The surface that the binder covers on the target, a response regulator from the bacterium Saccharicrinis aurantiacus, combines greasy and charged patches. Helical residues Arg35, Trp38, Asp39, Ile42, Lys43, Glu66 and Glu70 supply much of it, while Ile58, His44, His45, Trp71 and Ile72 add to its edges. The binder is a nanobody, a single antibody domain that reaches its target largely through three loops, CDR1 to CDR3. Both chains are numbered sequentially, not by an antibody scheme.

Target sequence: MKKVLIVEDAMDSRVAMSKVLSKFNIEVLEAENGREAWDIIIKHHPHLILMDVHIPEIDGLDILKEMKAEWIETPVVMLSGDESTTIRESCFILGAKQFINKPIRANDLKNIVNEYI

Starting nanobody: QVQLVESGGGLVQPGGSLRLSCAASGFTLGTSVVGWYRQAPGKQRELVARFFDGEEPYYADSVKGRFTISGDNAKNTVYLQMNSLKPEDTAVYYCNAIRLGSGLPSSKNKYWGQGTQVTVSS

Computed backbone of the complex, before any changes:
Amino acid sequence: MKKVLIVEDAMDSRVAMSKVLSKFNIEVLEAENGREAWDIIIKHHPHLILMDVHIPEIDGLDILKEMKAEWIETPVVMLSGDESTTIRESCFILGAKQFINKPIRANDLKNIVNEYI
Amino acid sequence: QVQLVESGGGLVQPGGSLRLSCAASGFTLGTSVVGWYRQAPGKQRELVARFFDGEEPYYADSVKGRFTISGDNAKNTVYLQMNSLKPEDTAVYYCNAIRLGSGLPSSKNKYWGQGTQVTVSS
Repeated sequence: MKKVLIVEDAMDSRVAMSKVLSKFNIEVLEAENGREAWDIIIKHHPHLILMDVHIPEIDGLDILKEMKAEWIETPVVMLSGDESTTIRESCFILGAKQFINKPIRANDLKNIVNEYI
Repeated sequence: QVQLVESGGGLVQPGGSLRLSCAASGFTLGTSVVGWYRQAPGKQRELVARFFDGEEPYYADSVKGRFTISGDNAKNTVYLQMNSLKPEDTAVYYCNAIRLGSGLPSSKNKYWGQGTQVTVSS
């Protein structure tokens, strides 16, 4: 069964995404901070990661950087309420597959699952 | 005091098999995430397989169905069984171990072996 990791510190947002994703034949993993996210990535090998840019402990950009350094090629879709061109460009330079401004919609999640899962 | 040692490399004909070992001293492999990597001359190092005791292993697409990673906690060792070897599998194979719960990899929670050569040639 394919695994999707959601990395989001806001509980309401995390629950909403998980509920939409639960309608697919996938296992949904959740992390509320970067330290948990990193442990899940190396232990469980998710097939897709949905990750907020700004998360506690270890920031989302630092996770991307470390995945690149550890040869982890899992597709990452970055989520952000920040419209900065600099942050968006940094995500892509570090290997993110997509960057989506929050709020993420159910149709966005469906399209992402269909593309990467 | 902490050490990872790979062994089991060698020269083998296409279609042959080898079993690589990654033995740890100074820490417990059973509570670490263990990875096998390989680097061929002139190419970037790549992840081959990743293992954590009790979880389903990860395999790169290029080795799925041919390679099997497994552990033996009593010997503090992780194995990579390589079957149906092809010339493109020729590389130096490295194991590493990353301790969980310590944040991003650092010299204090991530360890590499020195590597073992695998050569697949007719």

In the starting model, binder residues Val33, Arg50, Ile98 and Leu100 gather around target Ile42. Phe52 and Glu55 lie over Lys43 and His44, and Leu104 and Pro105 meet Trp38 and Glu66. At the rim, Tyr37, Arg45 and Trp112 hold Trp71, while Lys110 pairs with Glu70. The structures and the changes in binding described here are all a model's calculations; none has been observed in an experiment.

### V33A with L100A

Predicted binding by the V33A, L100A candidate surpasses that of the starting design, and it becomes the incumbent. Position 33 is in CDR1 and position 100 in CDR3. Ala33 still lies against Ile42, as Val33 did, whereas Ala100 keeps only marginal contact with Asp39 and Ile42, where Leu100 sat firmly. Elsewhere, the Tyr37 side chain gains a hydrogen bond to the backbone of Glu70, and Ile98 reaches Glu70. Smaller side chains probably let neighbouring residues settle closer, though the two substitutions cannot be separated.

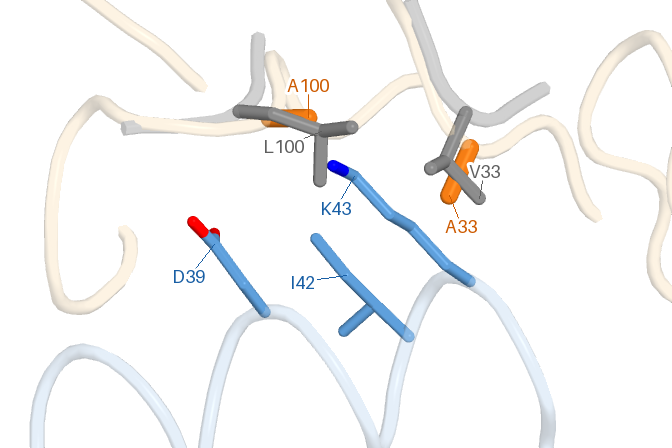
V33A and L100A near target residues Asp39, Ile42 and Lys43, with the old side chains gray, the new ones orange and the target's residues blue. Each close-up shows one of several predicted models, with close polar atoms joined by dashes; some don't hold up in repeat predictions, and the text doesn't count them.

### Y58F with A100N

The modelled grip of the Y58F, A100N candidate on the target loosens, so the incumbent stays. Position 58, in CDR2, faces His45, and Phe58 keeps that contact without tyrosine's hydroxyl. In CDR3, the Asn100 side chain hydrogen-bonds to the backbone of Asp39, which Ala100 only grazed. Arg50 and Glu55 also gain polar contacts, with Glu70 and Lys3. The added contacts do not explain the weaker prediction.

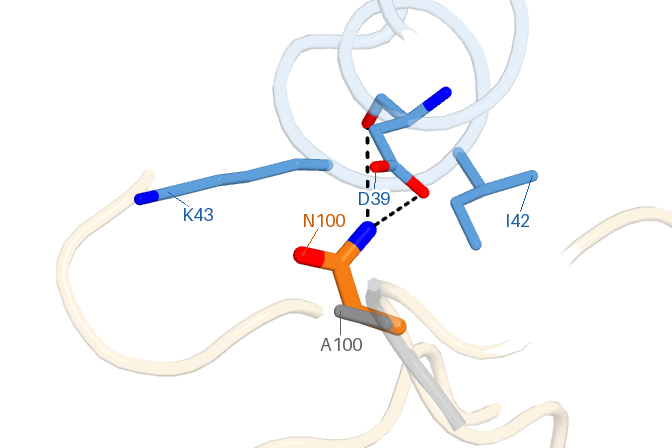
A100N near target residues Asp39, Ile42 and Lys43.

### E55V with R99E

What E55V and R99E produce together, where the target is concerned, is tighter predicted binding, and both are carried forward. Glu55, in CDR2, hydrogen-bonds to His44; Val55 gives up that bond but still rests on the histidine. Position 99, in CDR3, has only a slight brush with Ile42 before and after its charge is reversed. The backbone hydrogen bond from Arg45 to Trp71 disappears. On contacts alone the candidate seems to lose more than it gains, so the reason for the improvement remains open.

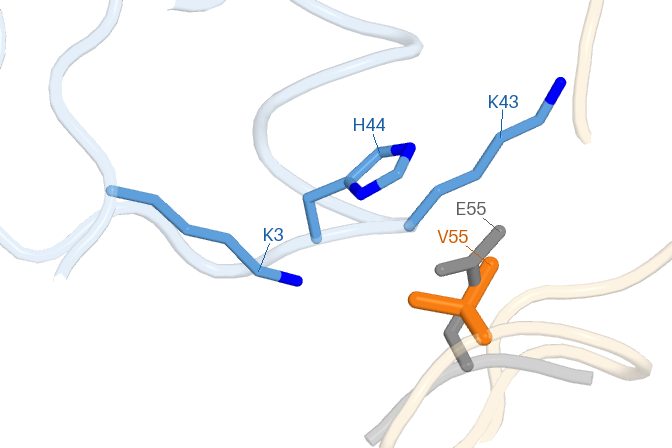
E55V near target residues Lys3, Lys43 and His44.

### Y58W with P105V

Predicted binding by the Y58W, P105V candidate resembles that of the incumbent, which is retained. Trp58 stays against His45 and adds a hydrogen bond to it. In CDR3, Val105 keeps Pro105's contacts with Trp38 and Glu66 but loses the one with Glu70, which Tyr37 and Asn96 now approach instead. Each substitution preserves the general character of its position, aromatic at 58 and compact and apolar at 105, which may be why so little changes.

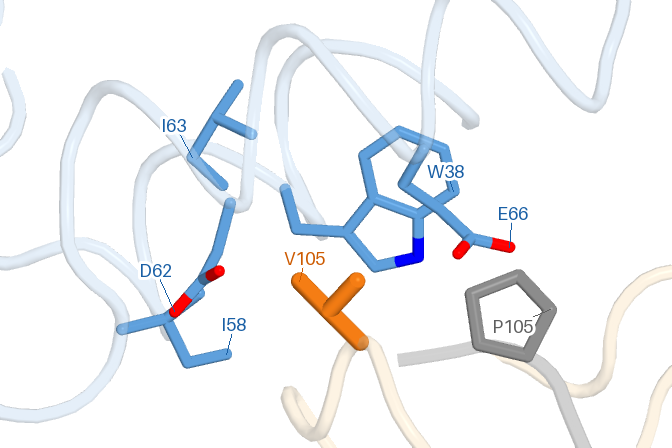
P105V near target residues Trp38, Ile58, Asp62, Ile63 and Glu66, with the old binder laid onto the new pose.

### V55L with A100E

The computed grip of the V55L, A100E candidate loosens, and the incumbent stands. Leu55 reaches Lys43 as well as His44, the sole partner of Val55. Glu100 forms a salt bridge with Lys43, where Ala100 had only light contact, and binder Lys110 gains another with Glu66. Opposite charges attract, yet these apparent gains do not bring a better prediction, and the contacts do not show why.

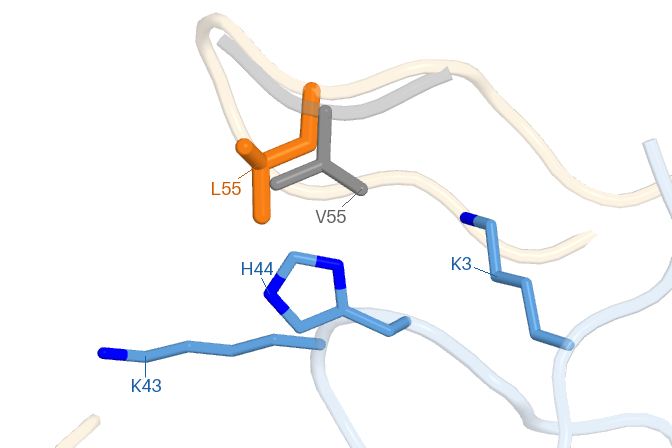
V55L near target residues Lys3, Lys43 and His44.

### T31D

What T31D produces, where the target is concerned, is essentially unaltered predicted binding; the incumbent is kept. Residue 31 lies in CDR1, and neither the threonine nor the aspartate holds a steady contact with the target. A new negative charge there probably has little nearby to act on.

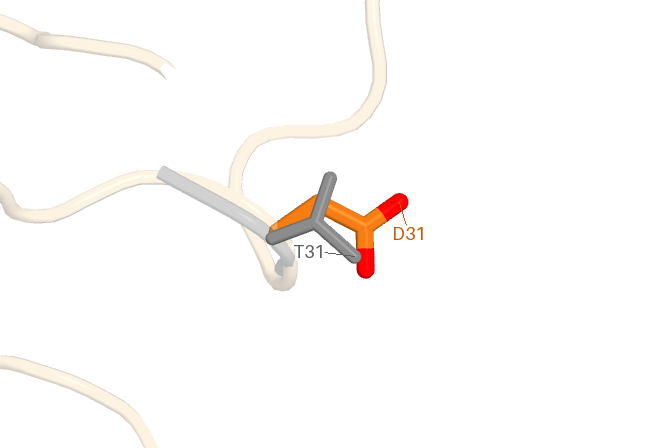
T31D in CDR1, with no target residue close enough to be drawn.

### A33V with V55E

Predicted binding by the A33V, V55E candidate trails that of the incumbent, which remains in place. This pair restores the starting residues at both positions. Val33 touches Lys43 as well as Ile42, and Glu55 regains its hydrogen bond to His44. Meanwhile Ile98 loses both Ile42 and Glu70, and the Tyr37 side chain loses its hydrogen bond to the Glu70 backbone. The larger valine may crowd its neighbours around Ile42, but the change at 55 could contribute just as well.

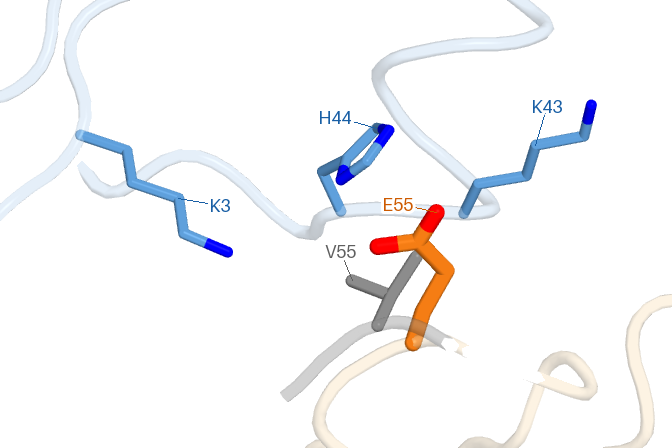
V55E near target residues Lys3, Lys43 and His44.

### A33E

The modelled grip of the A33E candidate loosens severely, and the incumbent is unchanged. Ala33 is a small apolar contact for Ile42; the model cannot place Glu33 reliably. As the only substitution here, it carries the whole predicted loss. A longer, negatively charged side chain is probably a poor match for the greasy surface of Ile42.

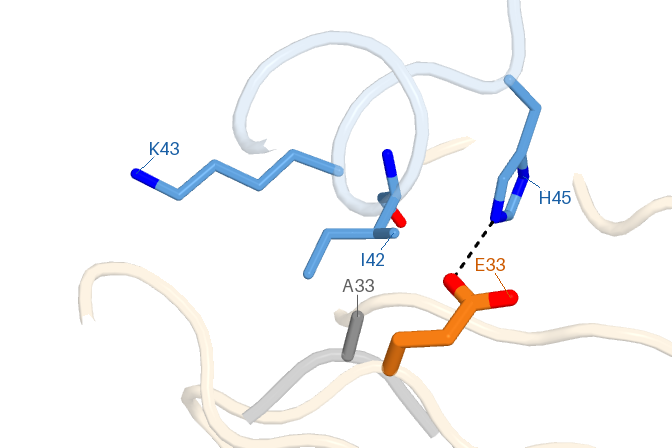
A33E near target residues Ile42, Lys43 and His45.

### S32Y

What S32Y produces, where the target is concerned, is tighter predicted binding, and Tyr32 joins the incumbent. The position is next to Ala33 in CDR1, but neither serine nor tyrosine makes a steady contact with the target. The one recorded difference is a loss, that of Pro105's contact with Glu70. The contacts therefore do not account for the gain; an indirect effect on the loop is possible but not shown.

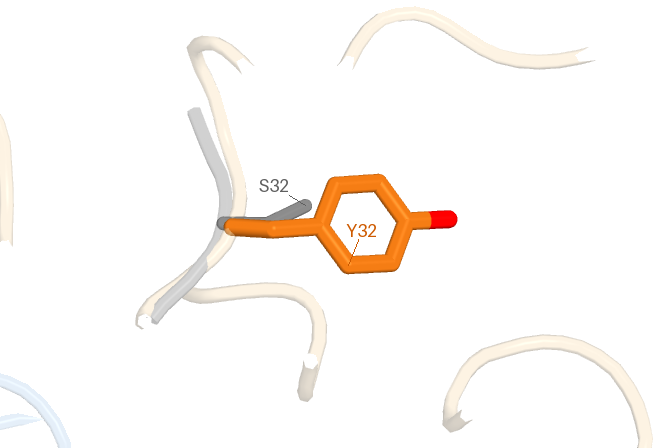
S32Y in CDR1, with no target residue close enough to be drawn.

### V55A with G101I

Predicted binding by the V55A, G101I candidate trails that of the incumbent by a wide margin, and the incumbent stays. Ala55 has only faint contact with Lys43 and His44, where Val55 sat against the histidine. In CDR3, the backbone of Gly101 hydrogen-bonds to Asp39; with Ile101 that bond is gone. A new salt bridge from binder Glu56 to Lys3 does not compensate. The lost hydrogen bond is a likely part of the cost, though the shortened side chain at 55 may share it.

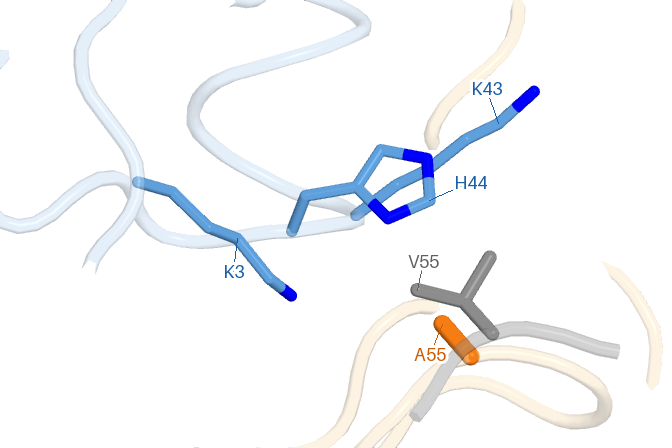
V55A near target residues Lys3, Lys43 and His44.

### G101K with G103M

The computed grip of the G101K, G103M candidate loosens greatly, leaving the incumbent in place. Lys101 retains the backbone hydrogen bond to Asp39 but brings its positive charge close to Lys43. Met103 grazes Arg35 alone, whereas Gly103 also brushed Trp38 and Ile58. Repulsion between the two lysines is a plausible cause, but the effect of Met103 cannot be separated from it.

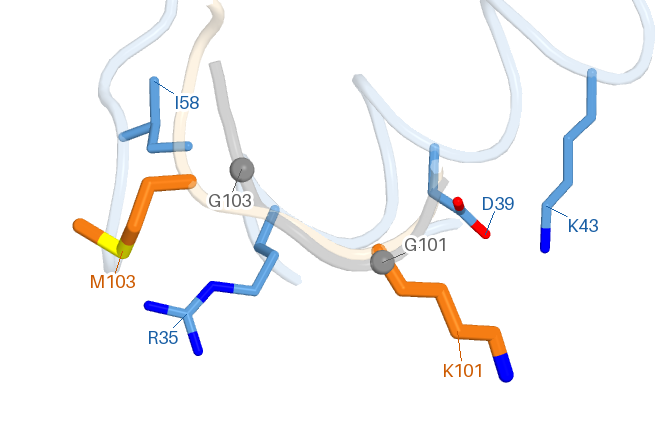
G101K and G103M near target residues Arg35, Asp39, Lys43 and Ile58.

### V55E with A100L

What V55E and A100L produce together, where the target is concerned, is weaker predicted binding, so neither is adopted. Glu55 now forms a salt bridge with Lys43 in place of Val55's contact with His44. Leu100 regains a firm hold on Asp39, Ile42 and Lys43, yet Ala33 and Ile98 both lose Ile42. The bulkier leucine may simply take over apolar surface that its neighbours already use.

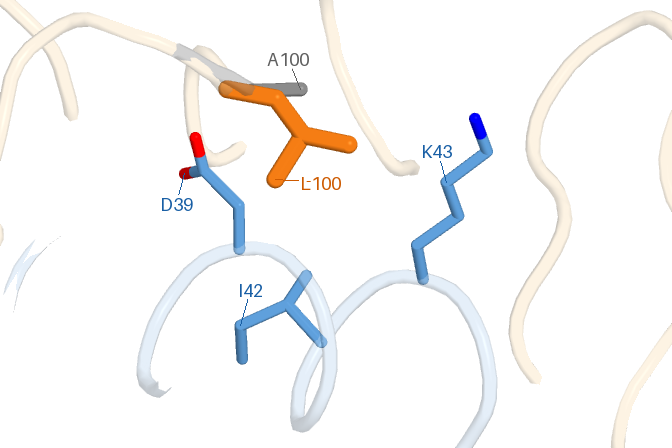
A100L near target residues Asp39, Ile42 and Lys43.

### R50E with F52L

Predicted binding by the R50E, F52L candidate falls far short of the incumbent's, and the incumbent stays. Both positions are in CDR2: Arg50 lies along Ile42 and Phe52 covers Lys43. The model places neither Glu50 nor Leu52 with confidence. One substitution reverses a charge and the other removes an aromatic ring, and either could be responsible.

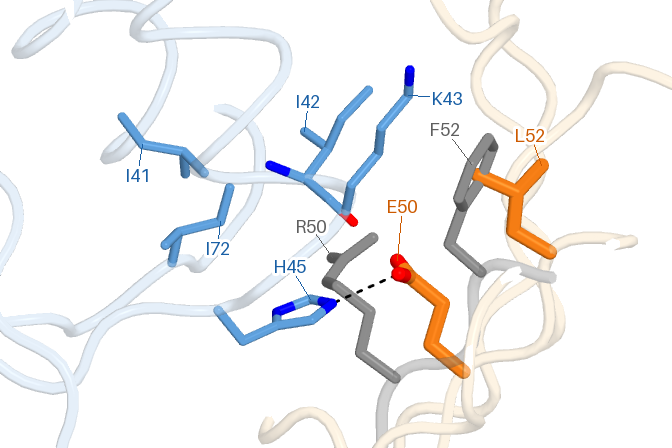
R50E and F52L near target residues Ile41, Ile42, Lys43, His45 and Ile72.

### F52D with P105R

The modelled grip of the F52D, P105R candidate loosens drastically, and the incumbent is retained. Asp52 still touches Lys43, but Arg105 has no steady contact where Pro105 met Trp38 and Glu66. Ala33 also loses Ile42, while Lys110 gains a salt bridge with Glu66. A long, charged side chain is probably a poor substitute for compact proline beside Trp38, though F52D may also contribute.

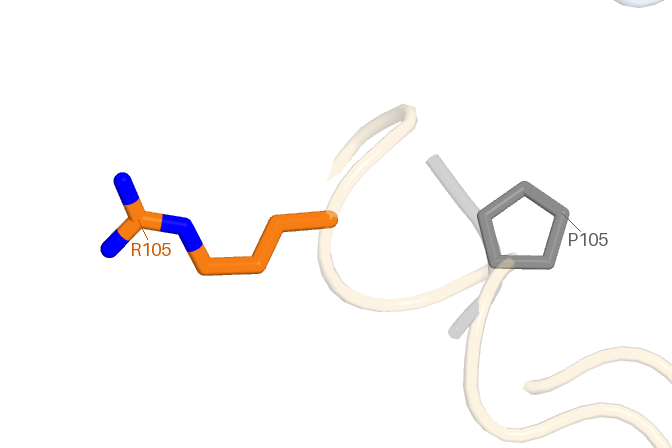
P105R in CDR3, with the old binder laid onto the new pose and no target residue close enough to be drawn.

### V55A with L104N

What V55A and L104N produce together, where the target is concerned, is much weaker predicted binding; the incumbent stays. Leu104, in CDR3, sits against Trp38, Ile58 and Glu66. Asn104 only skims the first two and loses the third, while Ala55 again has slight contact with Lys43 and His44. New backbone hydrogen bonds from Ser102 to Arg35 and from Gly103 to Asp39 do not offset this. Polar asparagine probably suits the apolar surface of Trp38 and Ile58 less well than leucine.

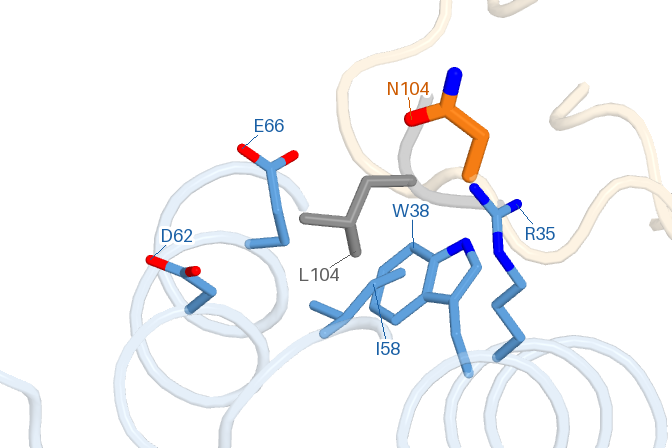
L104N near target residues Arg35, Trp38, Ile58, Asp62 and Glu66.

### A33F with L104F

Predicted binding by the A33F, L104F candidate trails the incumbent's by a large margin, and neither substitution is kept. Ala33 rests on Ile42, and Leu104 on Trp38, Ile58 and Glu66; the model places neither phenylalanine confidently. Both replacements are apolar, so size is the likelier difficulty, but the pair does not reveal which position matters more.

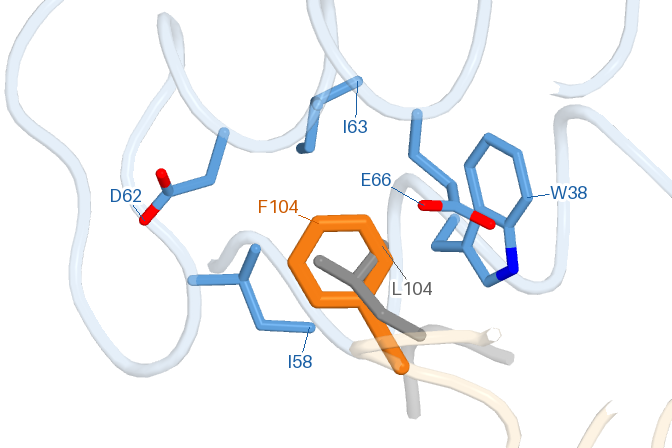
L104F near target residues Trp38, Ile58, Asp62, Ile63 and Glu66.

### G101A

The computed grip of the G101A candidate neither tightens nor loosens appreciably, and the incumbent stays. Ala101 preserves the backbone hydrogen bond to Asp39. A methyl group is a small addition, and with that bond intact there is little reason to expect a large change.

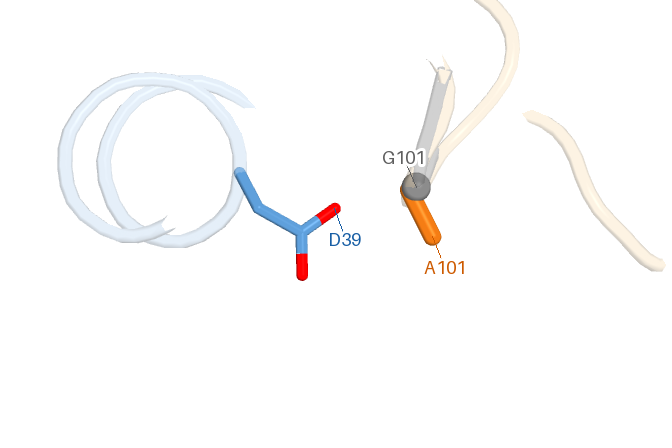
G101A near target residue Asp39.

### The resulting design and what the target favors

The incumbent that emerges carries S32Y, V33A, E55V, R99E and L100A. Its predicted binding is far stronger than the starting design's, although the modelled interface is only moderately confident.

Final nanobody: QVQLVESGGGLVQPGGSLRLSCAASGFTLGTYAVGWYRQAPGKQRELVARFFDGVEPYYADSVKGRFTISGDNAKNTVYLQMNSLKPEDTAVYYCNAIEAGSGLPSSKNKYWGQGTQVTVSS

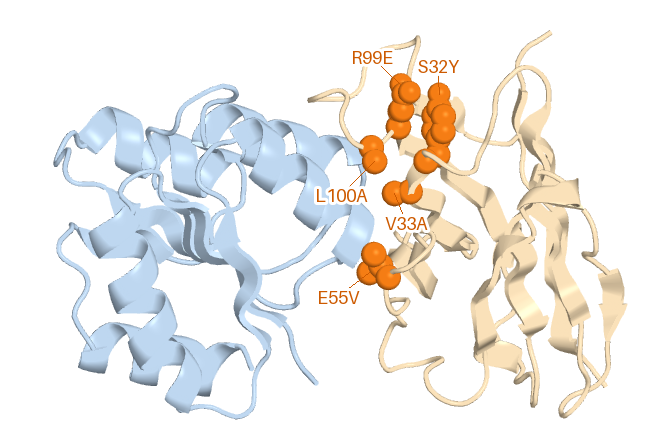
The whole final complex, with the target pale blue, the binder pale orange and the side chains that differ from the start shown as orange spheres.

The predictions favor a compact apolar centre. Around Ile42, alanine at 33 is the safest choice: glutamate alone is very costly, and valine and phenylalanine appear only in weaker pairs. Alanine also seems to suit position 100, where leucine, asparagine and glutamate all occur in weaker candidates, always with a second substitution. Against Trp38 and Ile58, leucine at 104 is favored over asparagine or phenylalanine, again with that reservation. Position 105 appears to accept proline or valine, but arginine is suspect.

Over Lys43 and His44, phenylalanine at 52 and valine at 55 belong to the strongest prediction, and none of the pairs that alter them improves on it. Arg50 is best kept, since its reversal to glutamate accompanies a large loss. An aromatic residue at 58 suits His45. Facing Asp39, position 101 should stay small: alanine is tolerated, while isoleucine and lysine accompany large losses.

Extra salt bridges and hydrogen bonds are not reliable signs of progress here, as several candidates gain them and still weaken. Nor is direct contact essential to a gain: Tyr32 helps in the model without any, for reasons still unexplained.